Fitting an antibody Fv to a DUF1488 domain

A binding site made largely of β-strands poses a mixed chemical problem: nonpolar groups gain from being covered, whereas charges and backbone groups need new partners when they lose their water. The target here, a DUF1488 domain-containing protein from Burkholderiaceae, presented a phenylalanine, prolines and glycines alongside basic side chains.

Target sequence: MAFKQTKGNVTVEACVFPAPGHMFKGALRVTTTRQDRQIQQVTGRGCGRPMRDCAAALALAEAEARRMLGV

Starting Fv: VH: QVQLKESGPGLVAPSQSLSITCTVSGFSLTSYDVNWIRQPPGKGLEWLGMISSGGITDYNSALKSRLSITKDNSKSQVFLKMNSLQTDDTARYYCARRADSDTLFNGFGYWGQGTLVTVSA VL: DIQMTQTTSSLSASLGDRVTISCRASHDIGGALNWYQQKPDGTLKLLIYYADILHSGVPSRFSGSGSGTDYSLTISNLEQEDVATYFCQQFKSYPFTFGGGTKLEIK

Modelled complex:
């Protein structure tokens, strides 16, 4: 399973999916809960450039997820 | 305003080739990928392939031997060509672009109206 | 290839109802799933991307949920304009694939 951790009201999940030319690109799914723990926002953003190695693209996304959470 | 519009031949005989043009406006083909999707009458949707902003193509492997996607950035046109048509290639053909500037969650947020292509003797 | 299954091909509901449409993937897709609405005239619109993120301009009565292989679209307070066919689509791997669709009718 890919990295998924929560710190405070923010959960970050690292993921990877296909890009043109048989490449892979990492991404983050970021979930923010507001007051009362209701989910108020879910967003996605890309991490780095497309890579041929799927594991490398995922590792980049995992590093960015840890940086975003300060872990 | 982002718009895509497909233009195709309507009726085509078996064994002939299909050519469909997707004309886009409101964005540059140098900035966004364009995808092709088709829907046979009364059936579901099938992704055919795409051409990236940089001109790289990816095709559904089931159709790759018959399919070619090209574009002309200066004319804002993307071209779908398919050889050796059979009656089961009858479908509505769509071109589509992703919804937002974040390229990684590739929901197709902008669709053309689609053009019906009927393959019949 | 990842197969997407919508076991309910059609369903009928009343105005104001809450309906749920299911979608199942043959493999774990990690939330890499979109939902589309196709009106009777063939017009397609993105509703939900990445399992549960509402696309801009889509009414908040639409919501998505799920993980792994099982996903659903929920429509609350059903309105006449919601008469359409709903498709799920995975983007975990090429080729991108769609469910067979669920046609929603209002009695």
């Amino acid at each position: 399973m890919a990295f998924k951790q929560t710190k405070g009201n923010v959960t970050v999940e690292a993921c990877v999916f296909p890009a043109p030319g048989h490449m892979f690109k990492g991404a983050l799914r970021v979930t923010t809960t507001r007051q009362d723990r209701q989910i108020q926002q879910v967003t996605g953003r890309g991490c780095g450039r497309p890579m041929r190695d799927c594991a490398a693209a995922l590792a980049l996304a995992e590093a960015e997820a840890r940086r975003m959470l300060g872990v | 305003q982002v718009q895509l519009k497909e233009s195709g031949p309507g009726l085509v005989a078996p064994s002939q080739s299909l050519s469909i043009t997707c004309t886009v406006s409101g964005f540059s083909l140098t900035s966004y990928d364009v995808n092709w999707i088709r829907q046979p009458p009364g059936k579901g949707l099938e992704w055919l392939g795409m051409i990236s902003s940089g001109g790289i193509t990816d095709y559904n492997s089931a159709l790759k031997s018959r399919l070619s996607i090209t574009k002309d950035n200066s004319k804002s046109q993307v071209f779908l060509k398919m050889n050796s048509l059979q009656t089961d290639d009858t479908a509505r053909y769509y071109c589509a672009r992703r919804a937002d500037s974040d390229t990684l969650f590739n929901g197709f947020g902008y669709w053309g109206q689609g053009t019906l292509v009927t393959v019949s003797a | 290839d990842i197969q997407m299954t919508q076991t309910t091909s059609s369903l009928s509901a009343s105005l104001g109802d809450r309906v749920t449409i299911s979608c199942r993937a043959s493999h774990d897709i990690g939330g890499a799933l979109n939902w589309y609405q196709q009106k009777p005239d063939g017009t397609l619109k993105l509703l939900i991307y990445y399992a549960d993120i509402l696309h801009s301009g889509v009414p908040s009565r639409f919501s998505g949920s799920g993980s792994g292989t099982d996903y659903s679209l929920t429509i609350s307070n059903l309105e006449q304009e919601d008469v359409a066919t709903y498709f799920c689509q995975q983007f975990k791997s090429y080729p991108f694939t769609f469910g067979g669709g669920t046609k929603l009718e209002i009695k």

All structures and outcomes were computed, not measured, and came from assessing the interfaces of predicted complexes. Each mutant was made from, and compared with, the best design so far, called the template. Binder residues are marked VH or VL, and unmarked residues belong to the target. Numbering is sequential along each chain.

1. The VL F91Y/Y94S mutant was set against the starting template, and its predicted binding was far inferior. VL Phe91 had rested on Phe17 and VL Tyr94 on Pro18, but the mutant could not be placed reliably. Aromatic rings pair well with proline, so the small serine may have been costly, although the two substitutions were not separated.

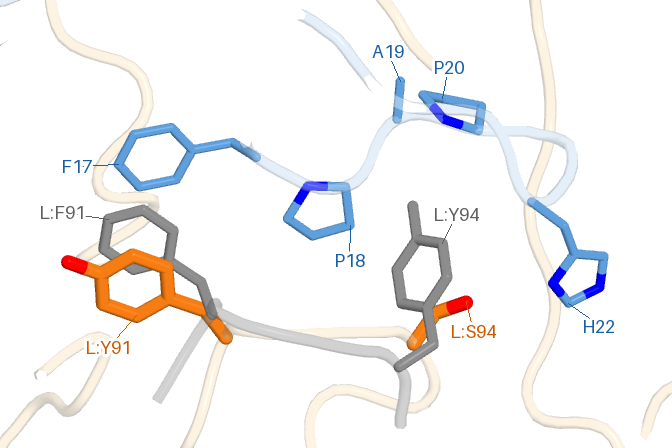
VL F91Y and Y94S near Phe17 and Pro18, with old side chains gray, new ones orange and target residues blue. Only one of the repeated predictions is pictured each time, with dashes for its possible hydrogen bonds; a bond that most other predictions lack is treated as absent in the text.

2. For VH T103D/F105E with VL D52L, computed affinity held about steady. Neither VH position had made a lasting contact; VH Asp103 now met Arg45 and hydrogen-bonded to the Gly46 backbone, while VH Glu105 found no partner. VL Asp52 had formed a salt bridge with Arg29, which the leucine only grazed, and VH Ile56 left Pro20. Gains and losses perhaps cancelled, and the template was kept.

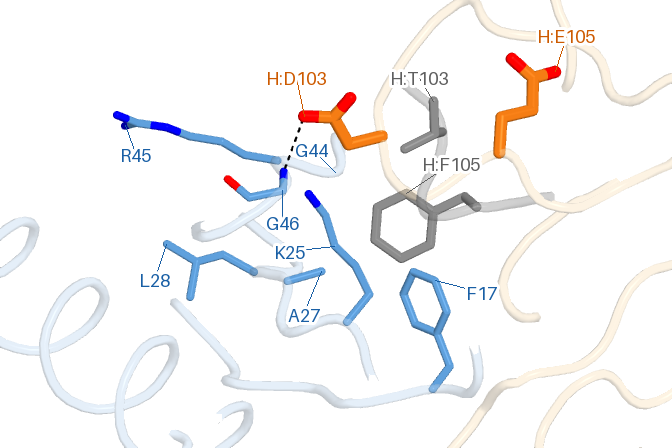
VH T103D and F105E beside Phe17, Arg45 and Gly46.

3. The affinity of the mutant combining VH F105L/G107V with VL S93N was estimated to be lower than the template's. Of the original residues, only VL Ser93 had even brushed the target, at Pro18. The new complex was uncertain, and the contacts did not explain the decline.

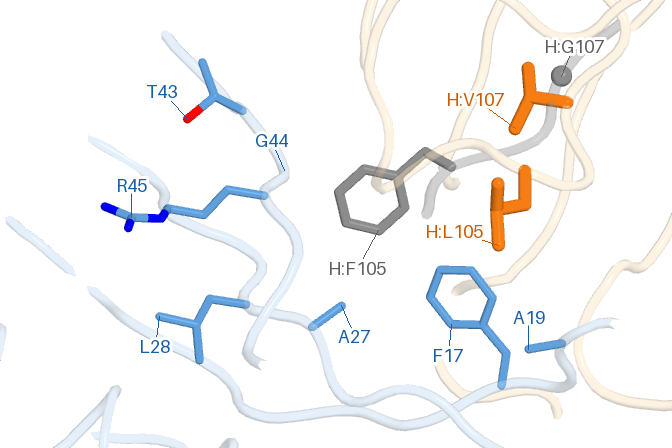
VH F105L and G107V, overlaid on the template's pose, near Phe17, Ala27 and Gly44.

4. VH M50V/I56S with VL Y94L was predicted to be strongly detrimental to binding. VH Met50 and VH Ile56 had both covered Pro20, and VL Tyr94 had covered Pro18. No dependable arrangement emerged, possibly because the smaller replacements could not enclose these nonpolar rings.

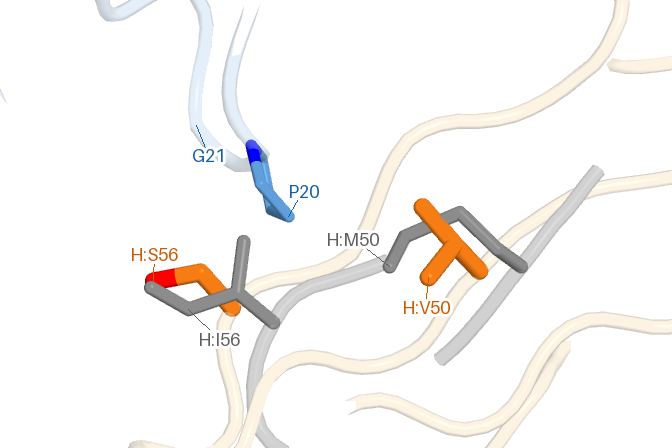
VH I56S and M50V beside Pro20 and Gly21.

5. Modelled affinity after VH F105V and VL Y94S/F96S stood below that of the template. VL Tyr94 had lain against Pro18, with VL Phe96 at its fringe, while VH Phe105 had lacked a steady partner. The mutant's position was unresolved. Removing three aromatic rings may have cost both target coverage and support for the binder's loops.

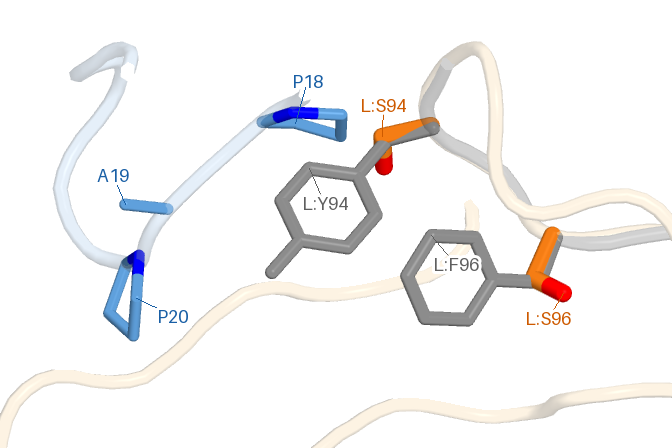
VL Y94S and F96S, overlaid on the template's pose, near Pro18, Ala19 and Pro20.

6. When VH D58I/D102W/L104M was compared with the template, its computed binding proved much poorer. VH Asp58 had hydrogen-bonded to the Gly21 backbone, VH Asp102 had skimmed Gly44, and VH Leu104 had contacted Phe17 and Ala27. Isoleucine's side chain cannot form that hydrogen bond, but without a trustworthy structure this was only one possible cause.

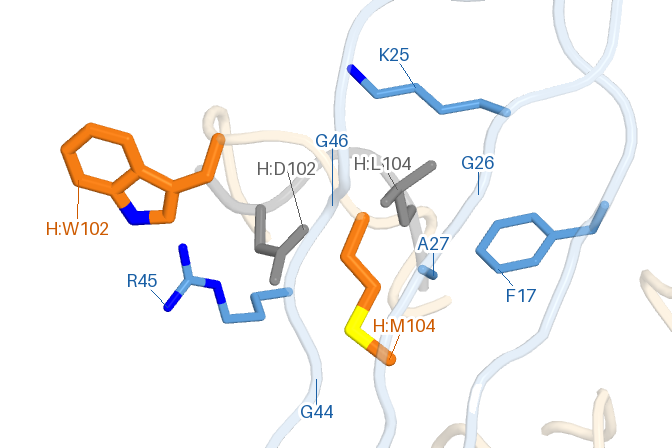
VH L104M and D102W, superimposed on the template's pose, near Phe17, Ala27 and Gly44.

7. For VH D102Q/L104Y, predicted affinity was essentially unchanged. VH Gln102 exchanged a marginal Gly44 contact for a backbone hydrogen bond to Lys25. VH Tyr104 lay against Ala19, Pro20, Lys25 and Pro50 instead of Phe17 and Ala27. VH Phe105 gained Ala27 and Arg45, but VH Ile56 lost Pro20. Contacts were apparently redistributed without net benefit, and the template remained.

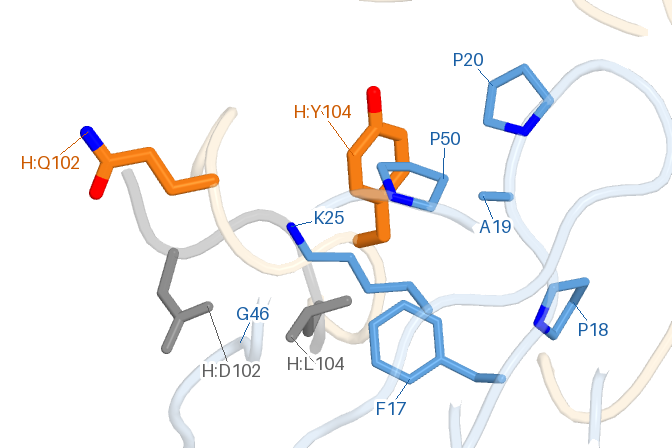
VH L104Y and D102Q among Ala19, Pro20, Lys25 and Pro50.

8. With VH D102N and VL G31Y/H55Q, estimated affinity was lower than the template's. VH Asp102 had scarcely reached Gly44, and neither VL residue had engaged the target consistently. The mutant had no well-defined orientation, leaving the loss unexplained.

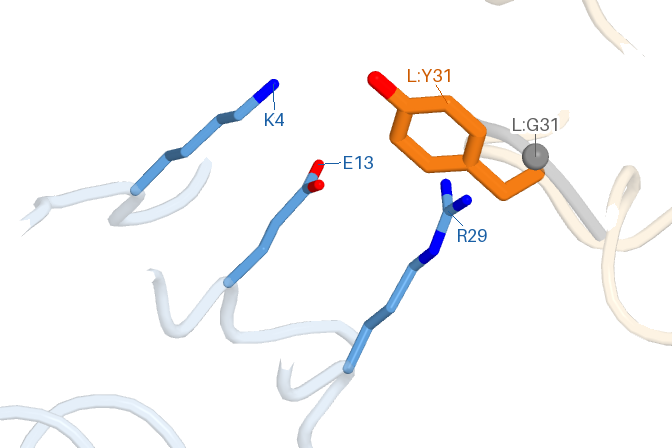
VL G31Y near Lys4, Glu13 and Arg29.

9. VH D33W/T103E was expected to be roughly neutral for binding. VH Trp33 covered Ala19 and Pro20, where aspartate had only brushed the proline. VH Glu103, replacing an unengaged threonine, formed a salt bridge with Lys25, and VH Asp58 gained a hydrogen bond to His22. The cost of dehydrating polar groups may have offset these additions, and neither substitution was retained.

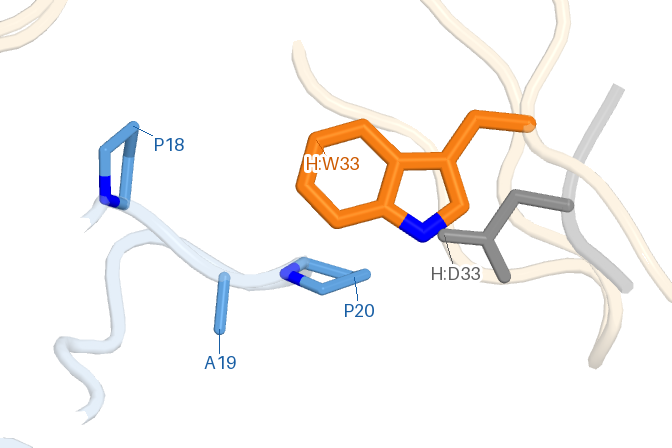
VH D33W beside Pro18, Ala19 and Pro20.

10. Computed affinity after VH D102M and VL Y50H stood far below the template's. VL Tyr50 had leaned on Cys15 and Arg29, whereas VH Asp102 had been peripheral. The mutant could not be positioned with confidence. The smaller histidine may have covered arginine less well, though the methionine could also have contributed.

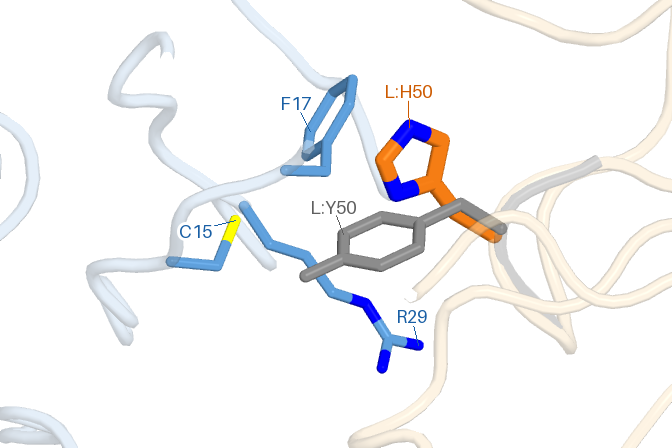
VL Y50H, overlaid on the template's pose, near Cys15, Phe17 and Arg29.

11. The VL D28S/S93M/Y94R mutant was weighed against the template, and its modelled binding was markedly inferior. VL Asp28 and VL Ser93 had made glancing contacts with Met1 and Pro18, respectively, while VL Tyr94 had sat against Pro18. No reliable complex was obtained. Exchanging that ring for a flexible cation was a plausible, but unisolated, cause.

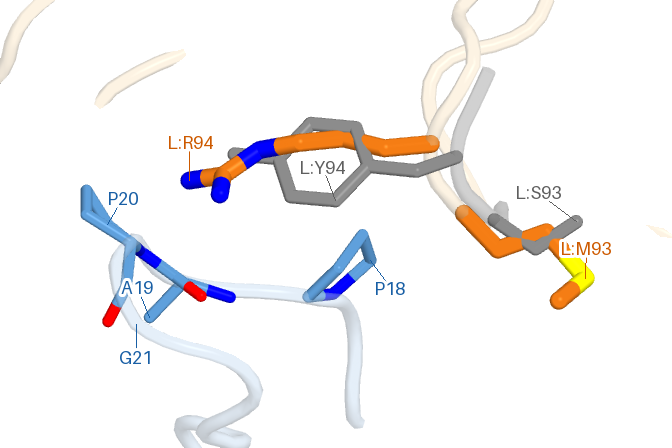
VL Y94R and S93M, superimposed on the template's pose, near Pro18, Ala19 and Pro20.

12. For VH N106K with VL D52L/F91Y, predicted affinity improved greatly, and this mutant became the template. VL Leu52 replaced the Arg29 salt bridge with packing against Arg29 and Val42, presumably suiting the hydrocarbon parts of both. VL Tyr91 kept the Phe17 contact, and VH Lys106, like the asparagine before it, had no steady partner. Elsewhere, VH Asp102 gained a backbone hydrogen bond to Lys25, VH Leu104 traded Phe17 for Ala19, and VH Phe105 reached Ala27. No single substitution could be credited, but the tolerance of VL Tyr91 here pointed to VL Y94S as the likelier liability in mutant 1.

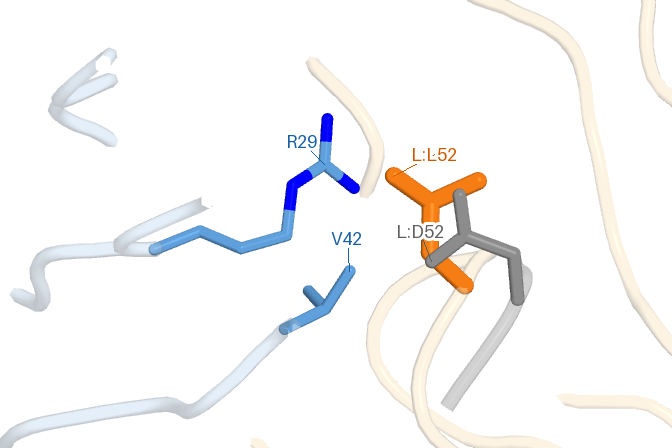
VL D52L beside Arg29 and Val42.

13. The affinity of the mutant carrying VH D58L and VL Y50I was estimated to be far lower than the new template's. VH Asp58 had lightly touched Pro20, Gly21 and His22. VL Tyr50 had contacted Cys15, Phe17 and Arg29, with a backbone hydrogen bond to the arginine. The mutant's placement was doubtful, but a branched isoleucine probably could not reproduce that broad coverage.

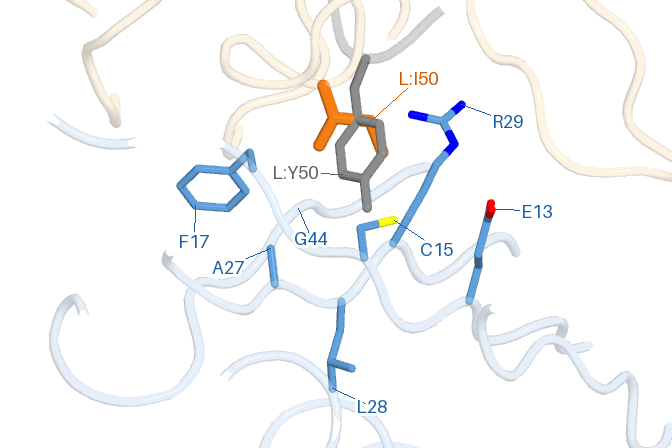
VL Y50I among Cys15, Phe17 and Arg29.

14. VL L52I/Y91G was predicted to be severely detrimental to binding. VL Leu52 had adjoined Arg29 and Val42, and VL Tyr91 had met Phe17; the mutant yielded no convincing complex. Glycine removed an entire ring and seemed the greater disturbance, although isoleucine's different branching may also have mattered.

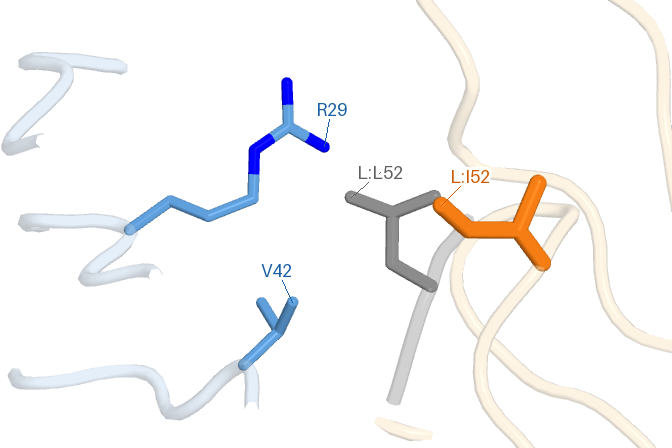
VL L52I next to Arg29 and Val42.

15. Modelled affinity after VH I56K and VL S93L stood far beneath the template's. VH Ile56 had covered Pro20, but the lysine merely grazed Gly21. VL Leu93 touched Pro18 as faintly as serine had, and VH Phe105 lost Ala27. These changes suggested that nonpolar packing had been surrendered without compensation.

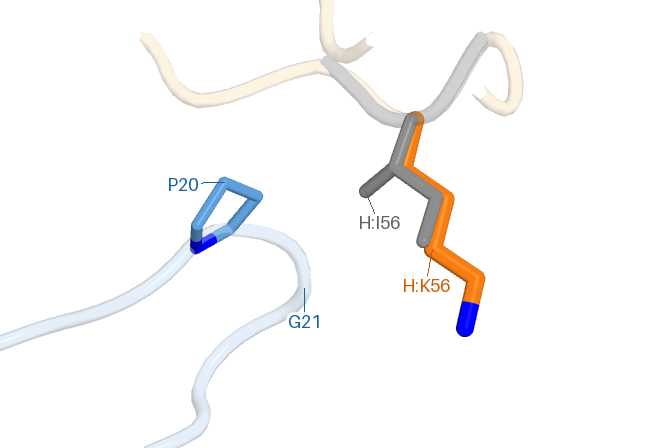
VH I56K near Pro20 and Gly21.

16. The VH T103D/F105E mutant was set against the template, and its predicted binding was superior, so both substitutions were kept. The binder shifted on the target. VH Thr103 had only brushed Lys25 and Gly46, whereas the aspartate met Thr43 and hydrogen-bonded to the Gly44 backbone. VH Glu105 retained phenylalanine's contacts with Phe17 and Gly44 but exchanged Ala27 and Arg45 for a salt bridge with Arg29. VH Leu104 left Ala19, regained Phe17 and paired its backbone with that of Gly44. VH Asp58 settled against Pro20 as VH Ser52 withdrew, and VH Asp102 lost its bond to Lys25. The same acidic pair had brought no net gain in mutant 2, suggesting that its benefit depended on VH Lys106, VL Tyr91 or both.

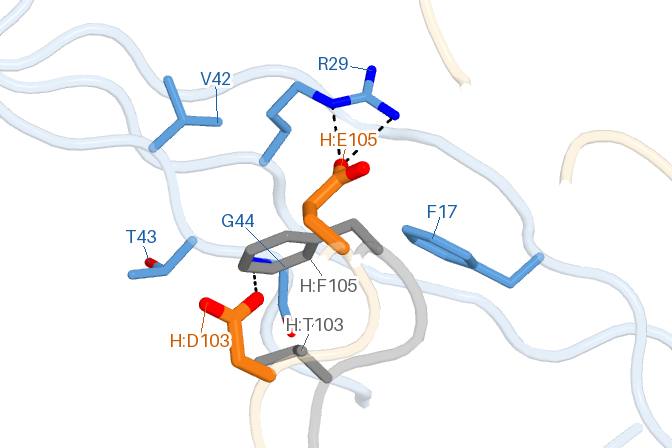
VH F105E and T103D near Phe17, Arg29, Thr43 and Gly44, with the previous binder overlaid on the new pose.

Mutant 16 was the best design overall, with far better predicted binding than the starting Fv and a confidently modelled interface. It carried VH T103D/F105E/N106K and VL D52L/F91Y.

Final Fv: VH: QVQLKESGPGLVAPSQSLSITCTVSGFSLTSYDVNWIRQPPGKGLEWLGMISSGGITDYNSALKSRLSITKDNSKSQVFLKMNSLQTDDTARYYCARRADSDDLEKGFGYWGQGTLVTVSA VL: DIQMTQTTSSLSASLGDRVTISCRASHDIGGALNWYQQKPDGTLKLLIYYALILHSGVPSRFSGSGSGTDYSLTISNLEQEDVATYFCQQYKSYPFTFGGGTKLEIK

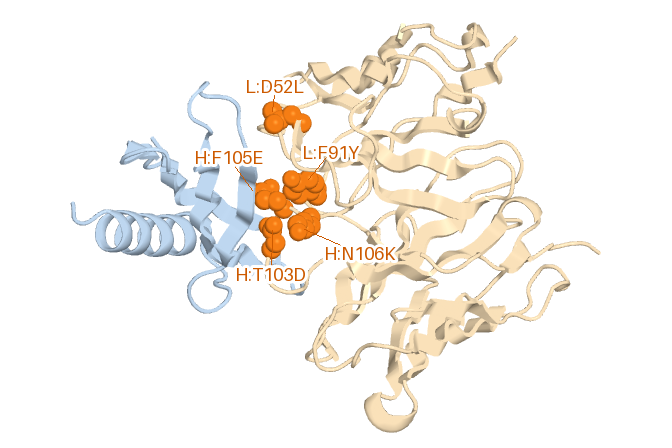
The final complex, with the target pale blue, the binder pale orange and side chains that differ from the start as orange spheres.

The predictions favored aromatic and nonpolar cover for much of this site: VL Tyr91 and VH Leu104 on Phe17, VL Tyr94 on Pro18 and Ala19, VH Met50 and VH Ile56 on Pro20, VL Tyr50 on Arg29 and Val42, and VL Ile53 on Val42. Acidic side chains supplied the polar matches, with VH Asp58 at the Gly21 backbone, VH Asp103 at the Gly44 backbone and VH Glu105 at Arg29. The latter two were favored together in a background of VL Leu52, VL Tyr91 and VH Lys106. The predictions disfavored mutants that removed the rings at VL 50, 91 or 94, made VH 56 polar, or made VH 58 nonpolar, although each such substitution was tested only in combination with others.